The target is a UspA domain-containing protein from a Porticoccaceae bacterium; the sequence may be just one of its domains.

Target sequence: MKEPDMYNSILLSVALGRGDLSHANLARDTALVLAKGTGASIHVLTVVNCDAPAIDHLKPEAGEQVATLIGEQVHHEKERELSAFAAPLVSEGVKVETHLHHGNPRDAVLQAVDQLDADVLVIGSHSKRSLLDVMLGSTAHHLSTHAHCPVILVSPAQPKP

Starting binder, 72 residues: MKLYQVLIERELANGEVYFFIISARDFKKYRKAIKDVISLFKKYSDDPKQTIKVKNLSGDPELEKVVKELNQ

Structure prediction before any mutation:
């Protein structure tokens, strides 16, 4: 049986901060529906900025060895959070891989689209004001215009001012 | 450098609203993505009062045909 246009690789990009979880869950549910309909694998990506002020603040006082150990603990905790976030997908029988990247989110997501040969990119949005602000946001616009695959941006309702 | 873009707004009976913005440079992949997103609405079809609005953001004629089908 030939299945043209089937998804093989879905890239789900999420932010896992406390304020972002509702957007991440909605995006995860969207990716799940796509995967179950096609049998695709889901790659769950989160991008963190490891230059967080807390780590940098510790380096001069704690020495390089202690700063390295703290960085490894922060990385490990983010890996655990990402695995826990992905667990419902695994429970539904989807092949899942998690990816923790560092740096600029727009560059990291596009790099992942290319490296994983993603057939579709699913992202959650945490819009504060309006849908046009989401569409005109530099990250969302950049991803939509540079990705070689469709981009699905999912957002829950915005409260009115 | 054609970008196909649609806004899909789904309002549930309880007043919750969700937005799906689908963007793609390839129309065939774009149409498939729209169909797959609409399947989410069928999964939640027990909401008899849901409202779905579709707005063609890119203005392309090929997209207008898809939008008309979705608005029926």
């Amino acid at each position: 049986m030939k299945e043209p246009d089937m998804y093989n690789s879905i890239l789900l990009s999420v932010a896992l901060g406390r304020g972002d979880l509702s957007h991440a869950n909605l995006a995860r549910d969207t990716a799940l529906v796509l995967a179950k309909g096609t049998g695709a694998s889901i790659h769950v990506l989160t991008v963190v900025n490891c230059d967080a002020p807390a780590i940098d603040h510790l380096k001069p006082e704690a020495g390089e060895q202690v700063a390295t150990l703290i960085g490894e603990q922060v990385h490990h905790e983010k890996e655990r959070e990402l695995s826990a976030f992905a667990a419902p997908l695994v429970s539904e029988g989807v092949k899942v891989e998690t990816h923790l990247h560092h740096g600029n989110p727009r560059d990291a997501v596009l790099q992942a689209v290319d490296q994983l040969d993603a057939d579709v990119l699913v992202i959650g949005s945490h819009s504060k004001r309006s849908l046009l602000d989401v569409m005109l946001g530099s990250t969302a616009h950049h991803l939509s215009t540079h990705a070689h695959c469709p981009v699905i941006l999912v957002s829950p309702a915005q409260p009115k001012p | 450098m054609k970008l196909y873009q649609v806004l899909i707004e789904r309002e549930l009976a309880n007043g919750e609203v969700y937005f799906f913005i689908i963007s793609a440079r390839d129309f065939k992949k774009y149409r498939k993505a729209i169909k797959d997103v609409i399947s989410l609405f069928k999964k939640y079809s027990d909401d008899p009062k849901q409202t779905i609005k579709v707005k063609n953001l890119s203005g392309d004629p090929e997209l207008e045909k898809v939008v008309k089908e979705l608005n029926q």

Nothing here was made or tested in a lab: the structures and the effects on binding are all computed predictions.

## L3M/K28P

In the binder, Leu3 sits in a loop against the target's Ser144, while Lys28, near the start of helix 1, touches nothing on the target. What is the predicted verdict on swapping them for Met and Pro?

Detrimental, so the starting design remains the running best. Met3 keeps Ser144 and adds the target's Thr145, so lost contact isn't the explanation. Proline can disturb a helix, which makes K28P a possible culprit, but the two edits aren't separated.

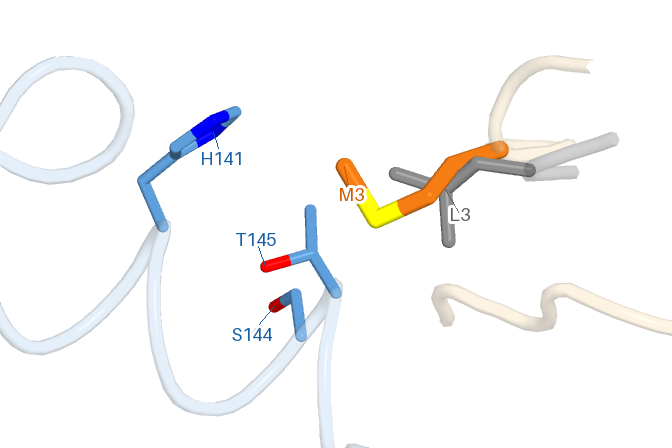
L3M on the binder, with the old side chain in gray, the new one in orange and the target's Ser144 and Thr145 in blue. Each close-up shows one of several predicted models, with close polar atoms joined by dashes; the text counts only contacts that most of the models share.

## F19E/R25K

Phe19, on the binder's strand 2, lies against the target's Leu131 and pairs backbone to backbone with Ser155. Arg25, in a loop, only grazes the stretch from Thr145 to His148. Should this variant be considered a predicted downgrade from the running best?

No, it is essentially a lateral move, and the running best stands. Glu19 keeps the backbone pairing and hydrogen-bonds to Leu131's backbone; Lys25 does the same to the backbones of Thr145 and Ala147. Meanwhile binder residues Leu7 and Ile21 lose contacts with Leu131 and Leu153. Perhaps the polar gains offset the greasy losses.

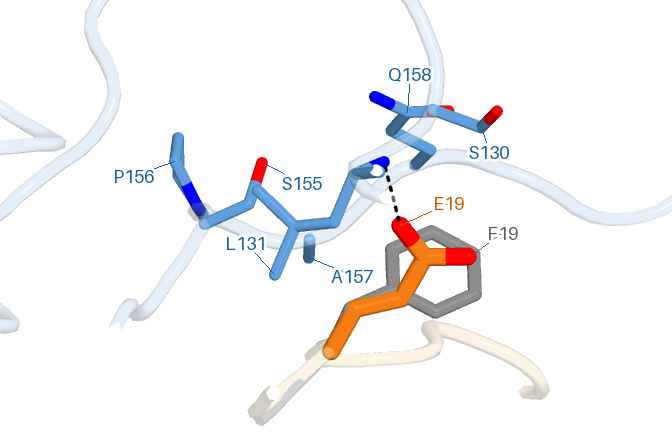
F19E on the binder, beside the target's Ser130, Leu131 and Ser155.

## Y18R

Tyr18 is on the binder's strand 2, resting on the target's Leu26 and Pro156. In which direction does Y18R push predicted binding?

Downward, so this edit is dropped. Arg18 still reaches Leu26 and now meets Ala157, but it gives up Pro156. The likely trouble is a charged side chain on a mostly greasy patch. New contacts elsewhere, including a hydrogen bond from the binder's Arg25 to the backbone of His146, don't rescue it.

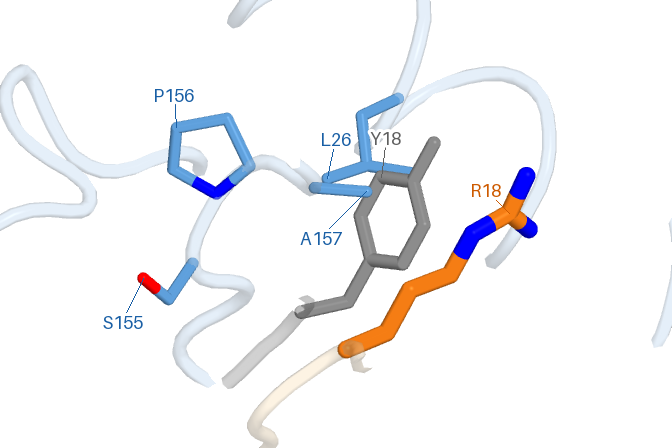
Y18R on the binder, near the target's Leu26, Pro156 and Ala157.

## L40M/L57Q

Leu40, on the binder's helix 1, nestles against the target's Thr30 and Val33. Leu57, in a loop, covers Met135. With both replaced, does the binder become less sticky toward the target, as far as the model can tell?

Yes, much less sticky, and the running best is unchanged. Met40 holds on to Val33 but loses Thr30, while Gln57 still touches Met135. Polar glutamine is probably a poor partner for greasy Met135, though L40M could equally be to blame.

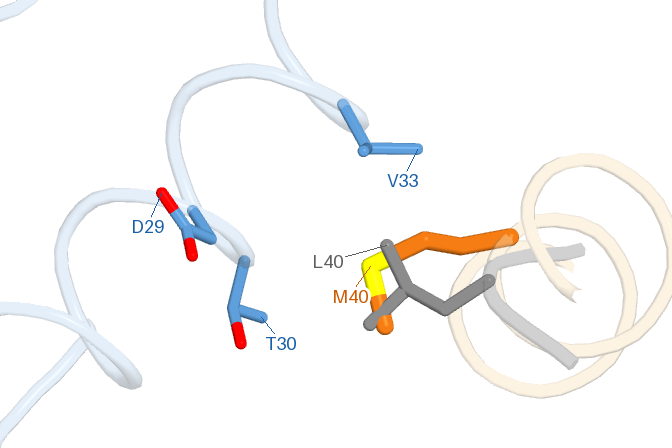
L40M on the binder, facing the target's Thr30 and Val33.

## A33F

Ala33, on the binder's helix 1, just brushes the target's Tyr7, Pro150 and Ile152. Relative to the running best, is the A33F variant predicted to be a tighter or a looser binder?

Neither; the modelled affinity matches, and the edit isn't carried forward. Phe33 makes fuller contact with those three residues and adds Val120, but the binder's Lys29 lets go of Pro150 and Leu40 trades Val33 for Gly37. The larger ring seems to win contacts at its neighbors' expense.

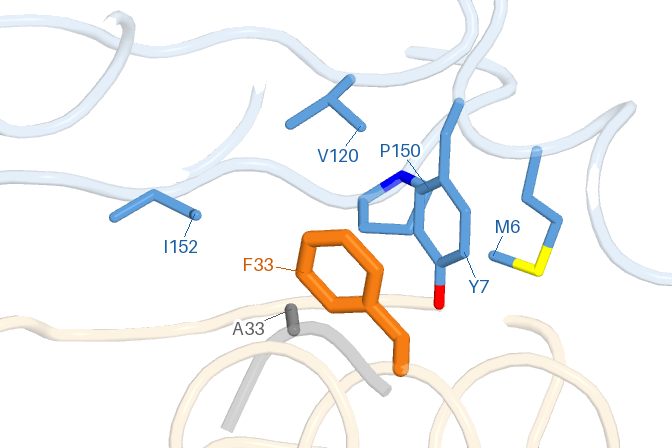
A33F on the binder, among the target's Tyr7, Val120, Pro150 and Ile152.

## L7V

Leu7 is on the binder's strand 1, where its one target contact is Leu131. True or false: L7V would cost the binder some of its predicted binding?

True, binding is expected to be lost, and Leu7 stays. Val7 has no lasting contact with the target. The simplest inference is size: valine is shorter than leucine and appears not to reach Leu131.

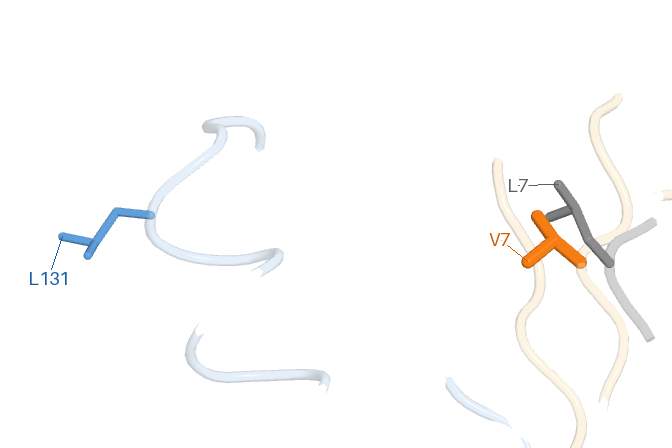
L7V on the binder, opposite the target's Leu131.

## L57I

Leu57, in a binder loop, covers the target's Met135. What is the predicted verdict on L57I?

Neutral, so the running best keeps its leucine. Ile57 still covers Met135, and the binder's Leu40 picks up Gly37. Leucine and isoleucine are similar in size and equally greasy, which probably explains why so little changes.

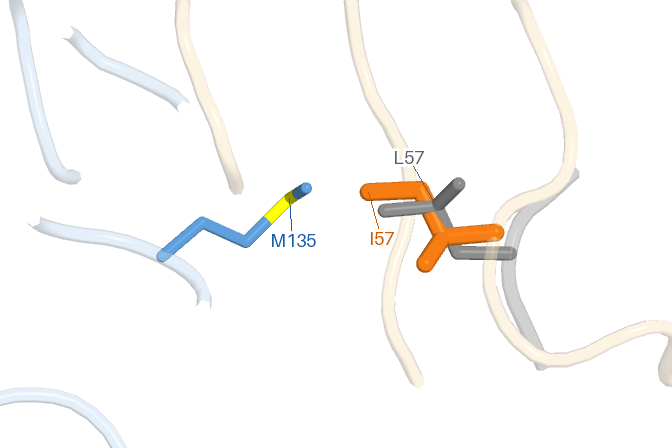
L57I on the binder, against the target's Met135.

## V17I/I21V

Both residues are on the binder's strand 2. Val17 pairs backbone to backbone with the target's Ala157; Ile21 does so with Leu153 and also rests its side chain on Leu131, Met135 and Leu153. Is this variant a downgrade, by prediction?

No, it comes out level, and neither edit is kept. Both backbone pairings survive. Ile17 gains side-chain contact with Ala157, while Val21 loses Leu131. A little bulk added at one site and removed at the other may simply balance.

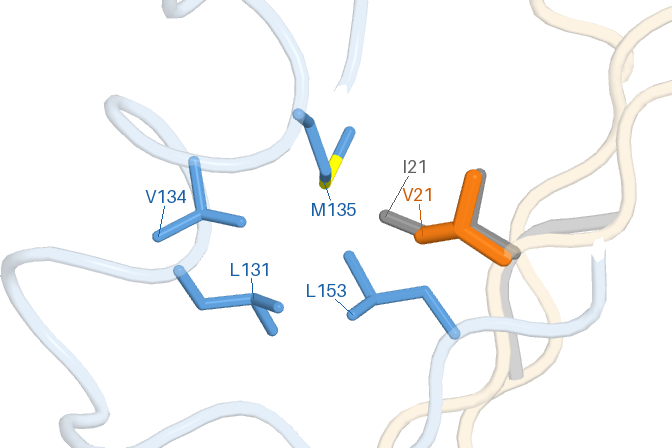
I21V on the binder, near the target's Leu131, Met135 and Leu153.

## V37L

Val37 is on the binder's helix 1, touching the target's Ile152. In which direction does V37L push predicted binding?

Upward, and V37L joins the running best. Leu37 now meets the target's Leu34, and the binder's Leu40 gains Gly37. This comes despite losing the hydrogen bond between the binder's Asp36 and the target's Tyr7. Leucine's extra length likely helps it reach the greasy Leu34.

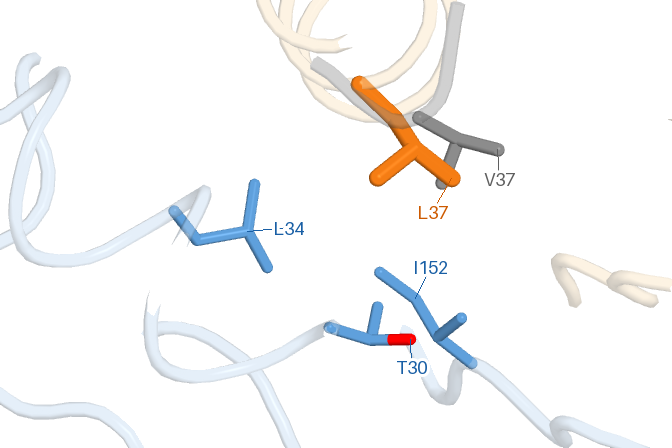
V37L on the binder, beside the target's Leu34 and Ile152.

## D36Y

In the new running best, Asp36 on the binder's helix 1 merely skims the target's Tyr7. If it becomes tyrosine, is the binder predicted to be less sticky toward the target?

Yes, less sticky, so Asp36 stays for now. That is surprising on contacts alone: Tyr36 settles against Met6, Tyr7 and Thr38, and the backbone of the binder's Ala33 hydrogen-bonds to Tyr7. Nothing in the contacts accounts for the loss.

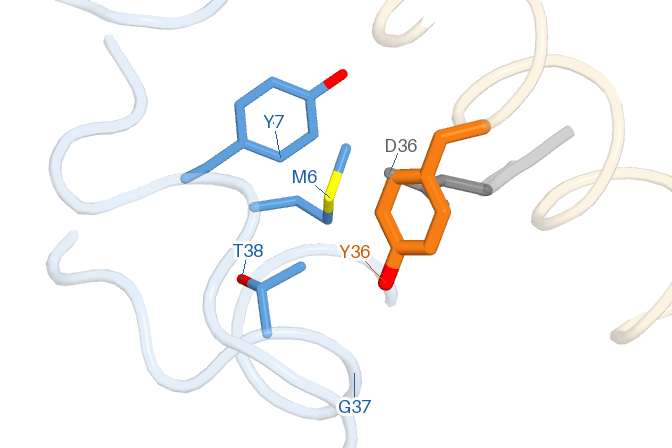
D36Y on the binder, among the target's Met6, Tyr7 and Thr38.

## F20L/L40Y

Phe20, on the binder's strand 2, touches the target's Thr30 and Val154. Leu40, on helix 1, touches Val33, Leu34 and Gly37. With both changed, is the variant a tighter or a looser binder, by prediction?

Looser, and both edits are set aside. Leu20 swaps Thr30 for Ile152. Tyr40 keeps its partners, adds Thr38 and hydrogen-bonds to Gly37's backbone, while the binder's Lys29 loses Pro150. Leu20 lacks phenylalanine's broad ring, which may matter, but the pair leaves the cause open.

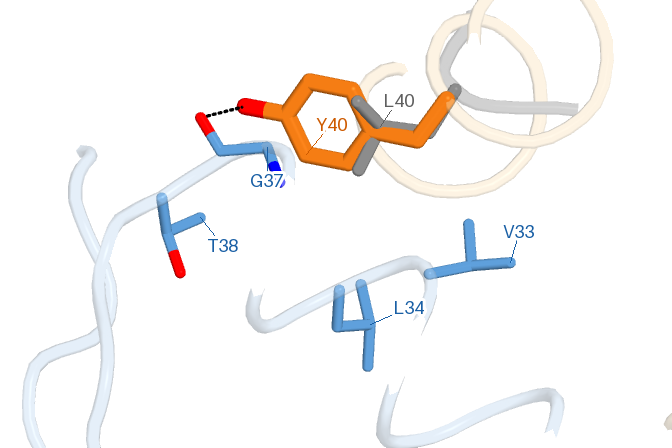
L40Y on the binder, near the target's Val33, Leu34, Gly37 and Thr38.

## D36Y/L40A

Here Asp36, skimming the target's Tyr7, becomes tyrosine, while Leu40, four residues along the same binder helix, shrinks to alanine and risks its contacts with Val33, Leu34 and Gly37. True or false: the pair would cost the binder some predicted binding?

False; it is expected to gain binding, and both edits join the running best. Tyr36 touches Met6, Tyr7 and Thr38 and now hydrogen-bonds to Asp5's backbone. Ala40 keeps only Val33, but the binder's Tyr44 gains a hydrogen bond to Lys36's backbone. Since D36Y alone scored as a loss, the benefit depends on the company of L40A, perhaps because alanine frees up space. L40A alone remains untested.

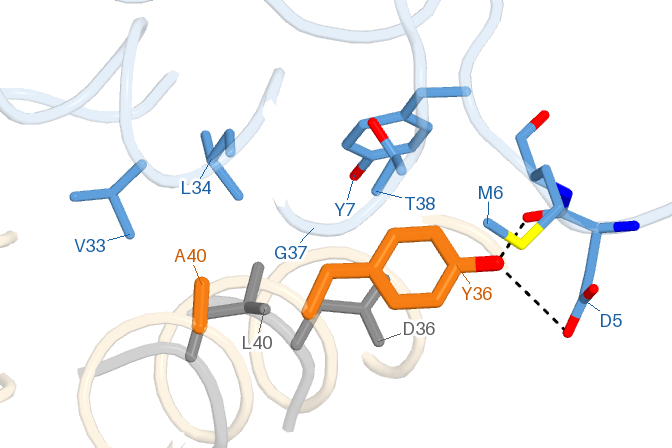
D36Y and L40A on the binder, with the target's Asp5, Met6, Tyr7, Val33 and Thr38.

## N14S

Asn14 sits in a binder loop and has no contact with the target. What is the predicted verdict on N14S?

Neutral, and the running best keeps Asn14. Ser14 touches nothing on the target either. One small polar residue replaces another away from the interface, so little change is what one would expect.

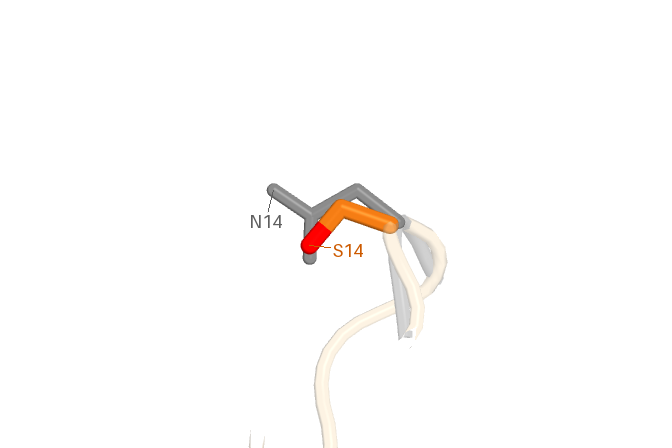
N14S on the binder, with no target residue close enough to be drawn.

## R10Q/Y18L

Arg10, on the binder's strand 1, doesn't contact the target. Tyr18, on strand 2, rests on the target's Leu26 and Pro156. Is the double variant a predicted downgrade?

Yes, a large one, so neither edit is kept. Gln10 is as detached from the target as Arg10 was. Leu18 keeps Leu26 but loses Pro156, and the binder's Lys32 drops its hydrogen bond to Asp5's backbone. These changes look too modest to explain so big a fall, and the pair doesn't say which edit matters.

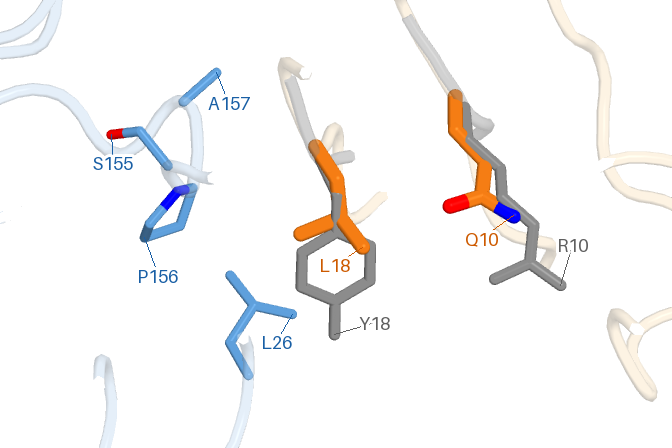
R10Q and Y18L on the binder, near the target's Leu26 and Pro156.

## A33M

In the current running best, Ala33 on the binder's helix 1 rests on the target's Pro150. In which direction does A33M push predicted binding?

Downward, and alanine stays. Met33 gathers more contacts, adding Tyr7 and Ile152. However, the binder's Lys29 and Lys32 lose their hydrogen bonds to the backbones of His148 and Asp5. A plausible reading is that the bulkier side chain's greasy gains don't repay those polar losses.

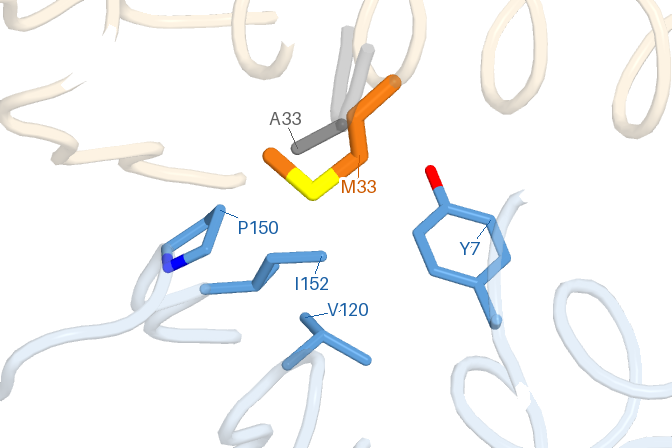
A33M on the binder, among the target's Tyr7, Pro150 and Ile152.

## Y18L/Y44F

Tyr18, on the binder's strand 2, covers the target's Leu26 and Pro156. Tyr44, on helix 1, lies on Lys36 and Gly37 and hydrogen-bonds to Lys36's backbone. Does the model expect this variant to be less sticky?

No, equally sticky, and the running best is retained. Leu18 keeps both partners. Phe44 keeps its two as well, but without tyrosine's hydroxyl the hydrogen bond is gone. That bond probably contributes little here, unless the other edit masks its loss.

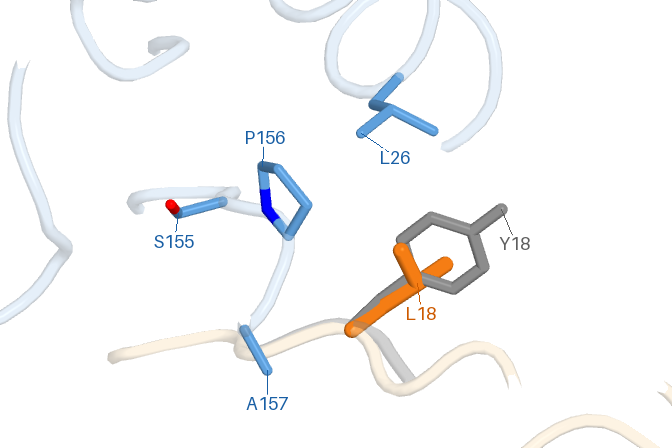
Y18L on the binder, against the target's Leu26 and Pro156.

## Y18L

Now Tyr18, still covering the target's Leu26 and Pro156, changes alone. Is the variant a tighter or a looser binder, by prediction?

Neither; the computed affinity holds level, and tyrosine stays. Leu18 touches the same two residues, and the binder's Lys32 forms a salt bridge with Asp5. A greasy side chain seems to be enough here. This also casts suspicion on R10Q, alone or in combination, for the earlier large drop, though the contacts offer no mechanism.

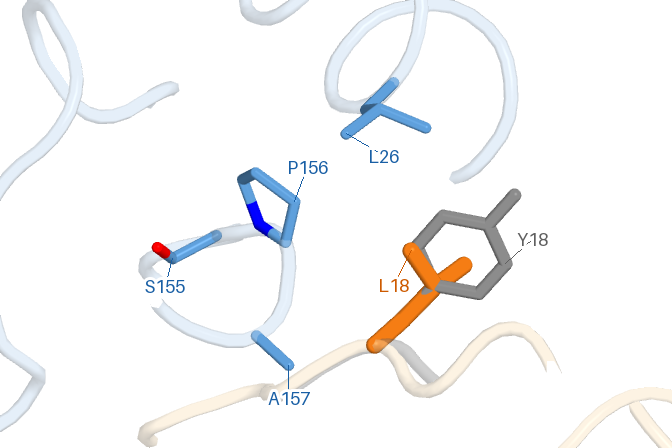
Y18L as a single edit on the binder, with the target's Leu26 and Pro156.

## L3F/A33G

Leu3, in a binder loop, touches the target's Ser144; Ala33, on helix 1, touches Pro150. True or false: changing both would cost the binder some predicted binding?

True, and the loss is large, so both edits are rejected. Phe3 moves from Ser144 to Thr145. Gly33 hardly meets the target, and the binder's Lys29 and Lys32 lose their backbone hydrogen bonds, although Tyr30 gains contacts with His148, Cys149 and Pro150. Glycine tends to loosen helices, a possible cause, but the edits aren't separated.

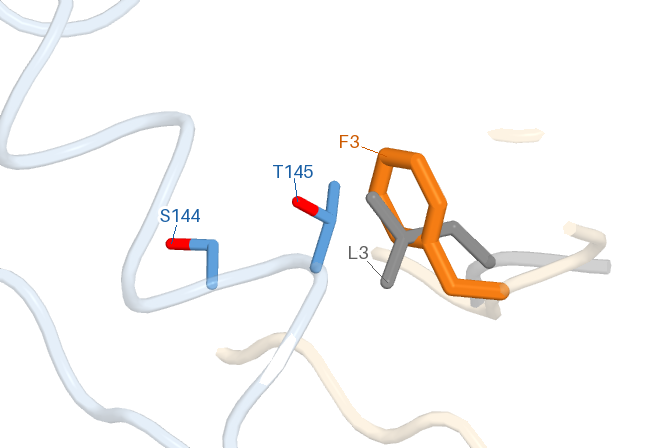
L3F on the binder, beside the target's Ser144 and Thr145.

## L7F

Leu7, on the binder's strand 1, rests on the target's Leu131. What is the predicted verdict on L7F?

Detrimental, and the running best keeps its leucine. Phe7 still touches Leu131, so contact alone doesn't account for the loss. With the shorter valine also predicted to be worse, the likely inference is that this spot suits a side chain of leucine's size.

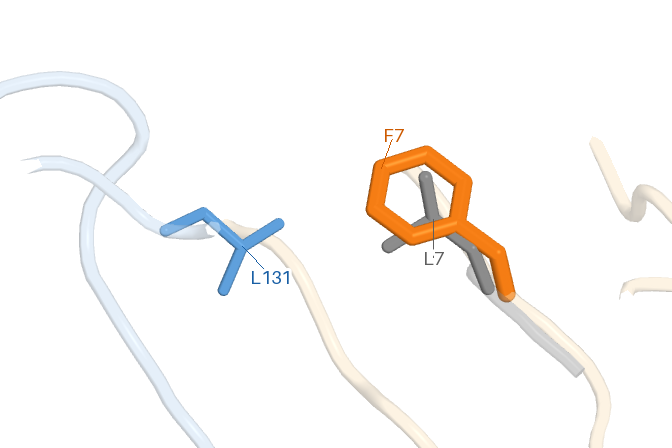
L7F on the binder, opposite the target's Leu131.

## The overall best

The best design overall carries V37L, D36Y and L40A, and is predicted to bind better than the starting one: MKLYQVLIERELANGEVYFFIISARDFKKYRKAIKYLISAFKKYSDDPKQTIKVKNLSGDPELEKVVKELNQ

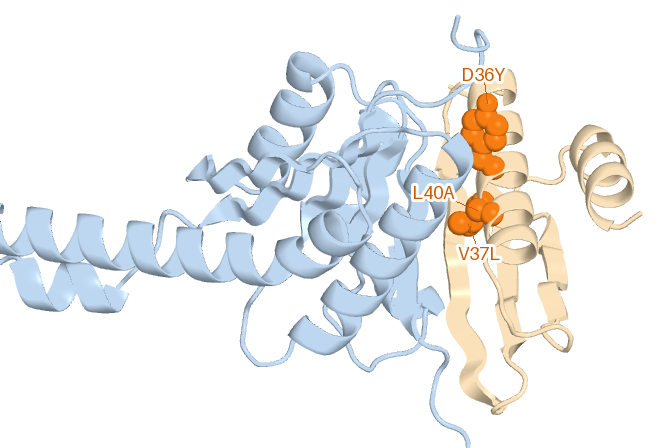
The whole final complex, with the target in pale blue, the binder in pale orange and the changed side chains as orange spheres.

## What this target wants from a binder

The predictions favor a binder strand that pairs backbone to backbone with the target's Val151, Leu153, Ser155 and Ala157, as residues 17 to 23 do here. Around it, they favor greasy side chains of the right size. Position 7 wants leucine against Leu131; both valine and phenylalanine do worse. Position 18 accepts tyrosine or leucine over Leu26 and Pro156, but not arginine. Position 57 accepts leucine or isoleucine over Met135; glutamine is suspect, though it was tried only alongside L40M.

On the helix, leucine at position 37 is favored near Leu34 and Ile152. Tyrosine at 36, reaching Asp5, Met6, Tyr7 and Thr38, is favored only together with alanine at 40. Position 33 is best left as alanine: phenylalanine gained nothing in the starting design, methionine hurt the later one, and glycine came with a large loss in a pair. Lysines at 29 and 32 are worth protecting for their hydrogen bonds to the backbones of His148 and Asp5.

What to avoid, by these predictions, is charge on the greasy patch at 18, and bulk added just to collect contacts, since several variants touched more of the target and still fared worse. Residues away from the interface need care too: N14S was harmless, but R10Q and K28P both appeared in losing pairs.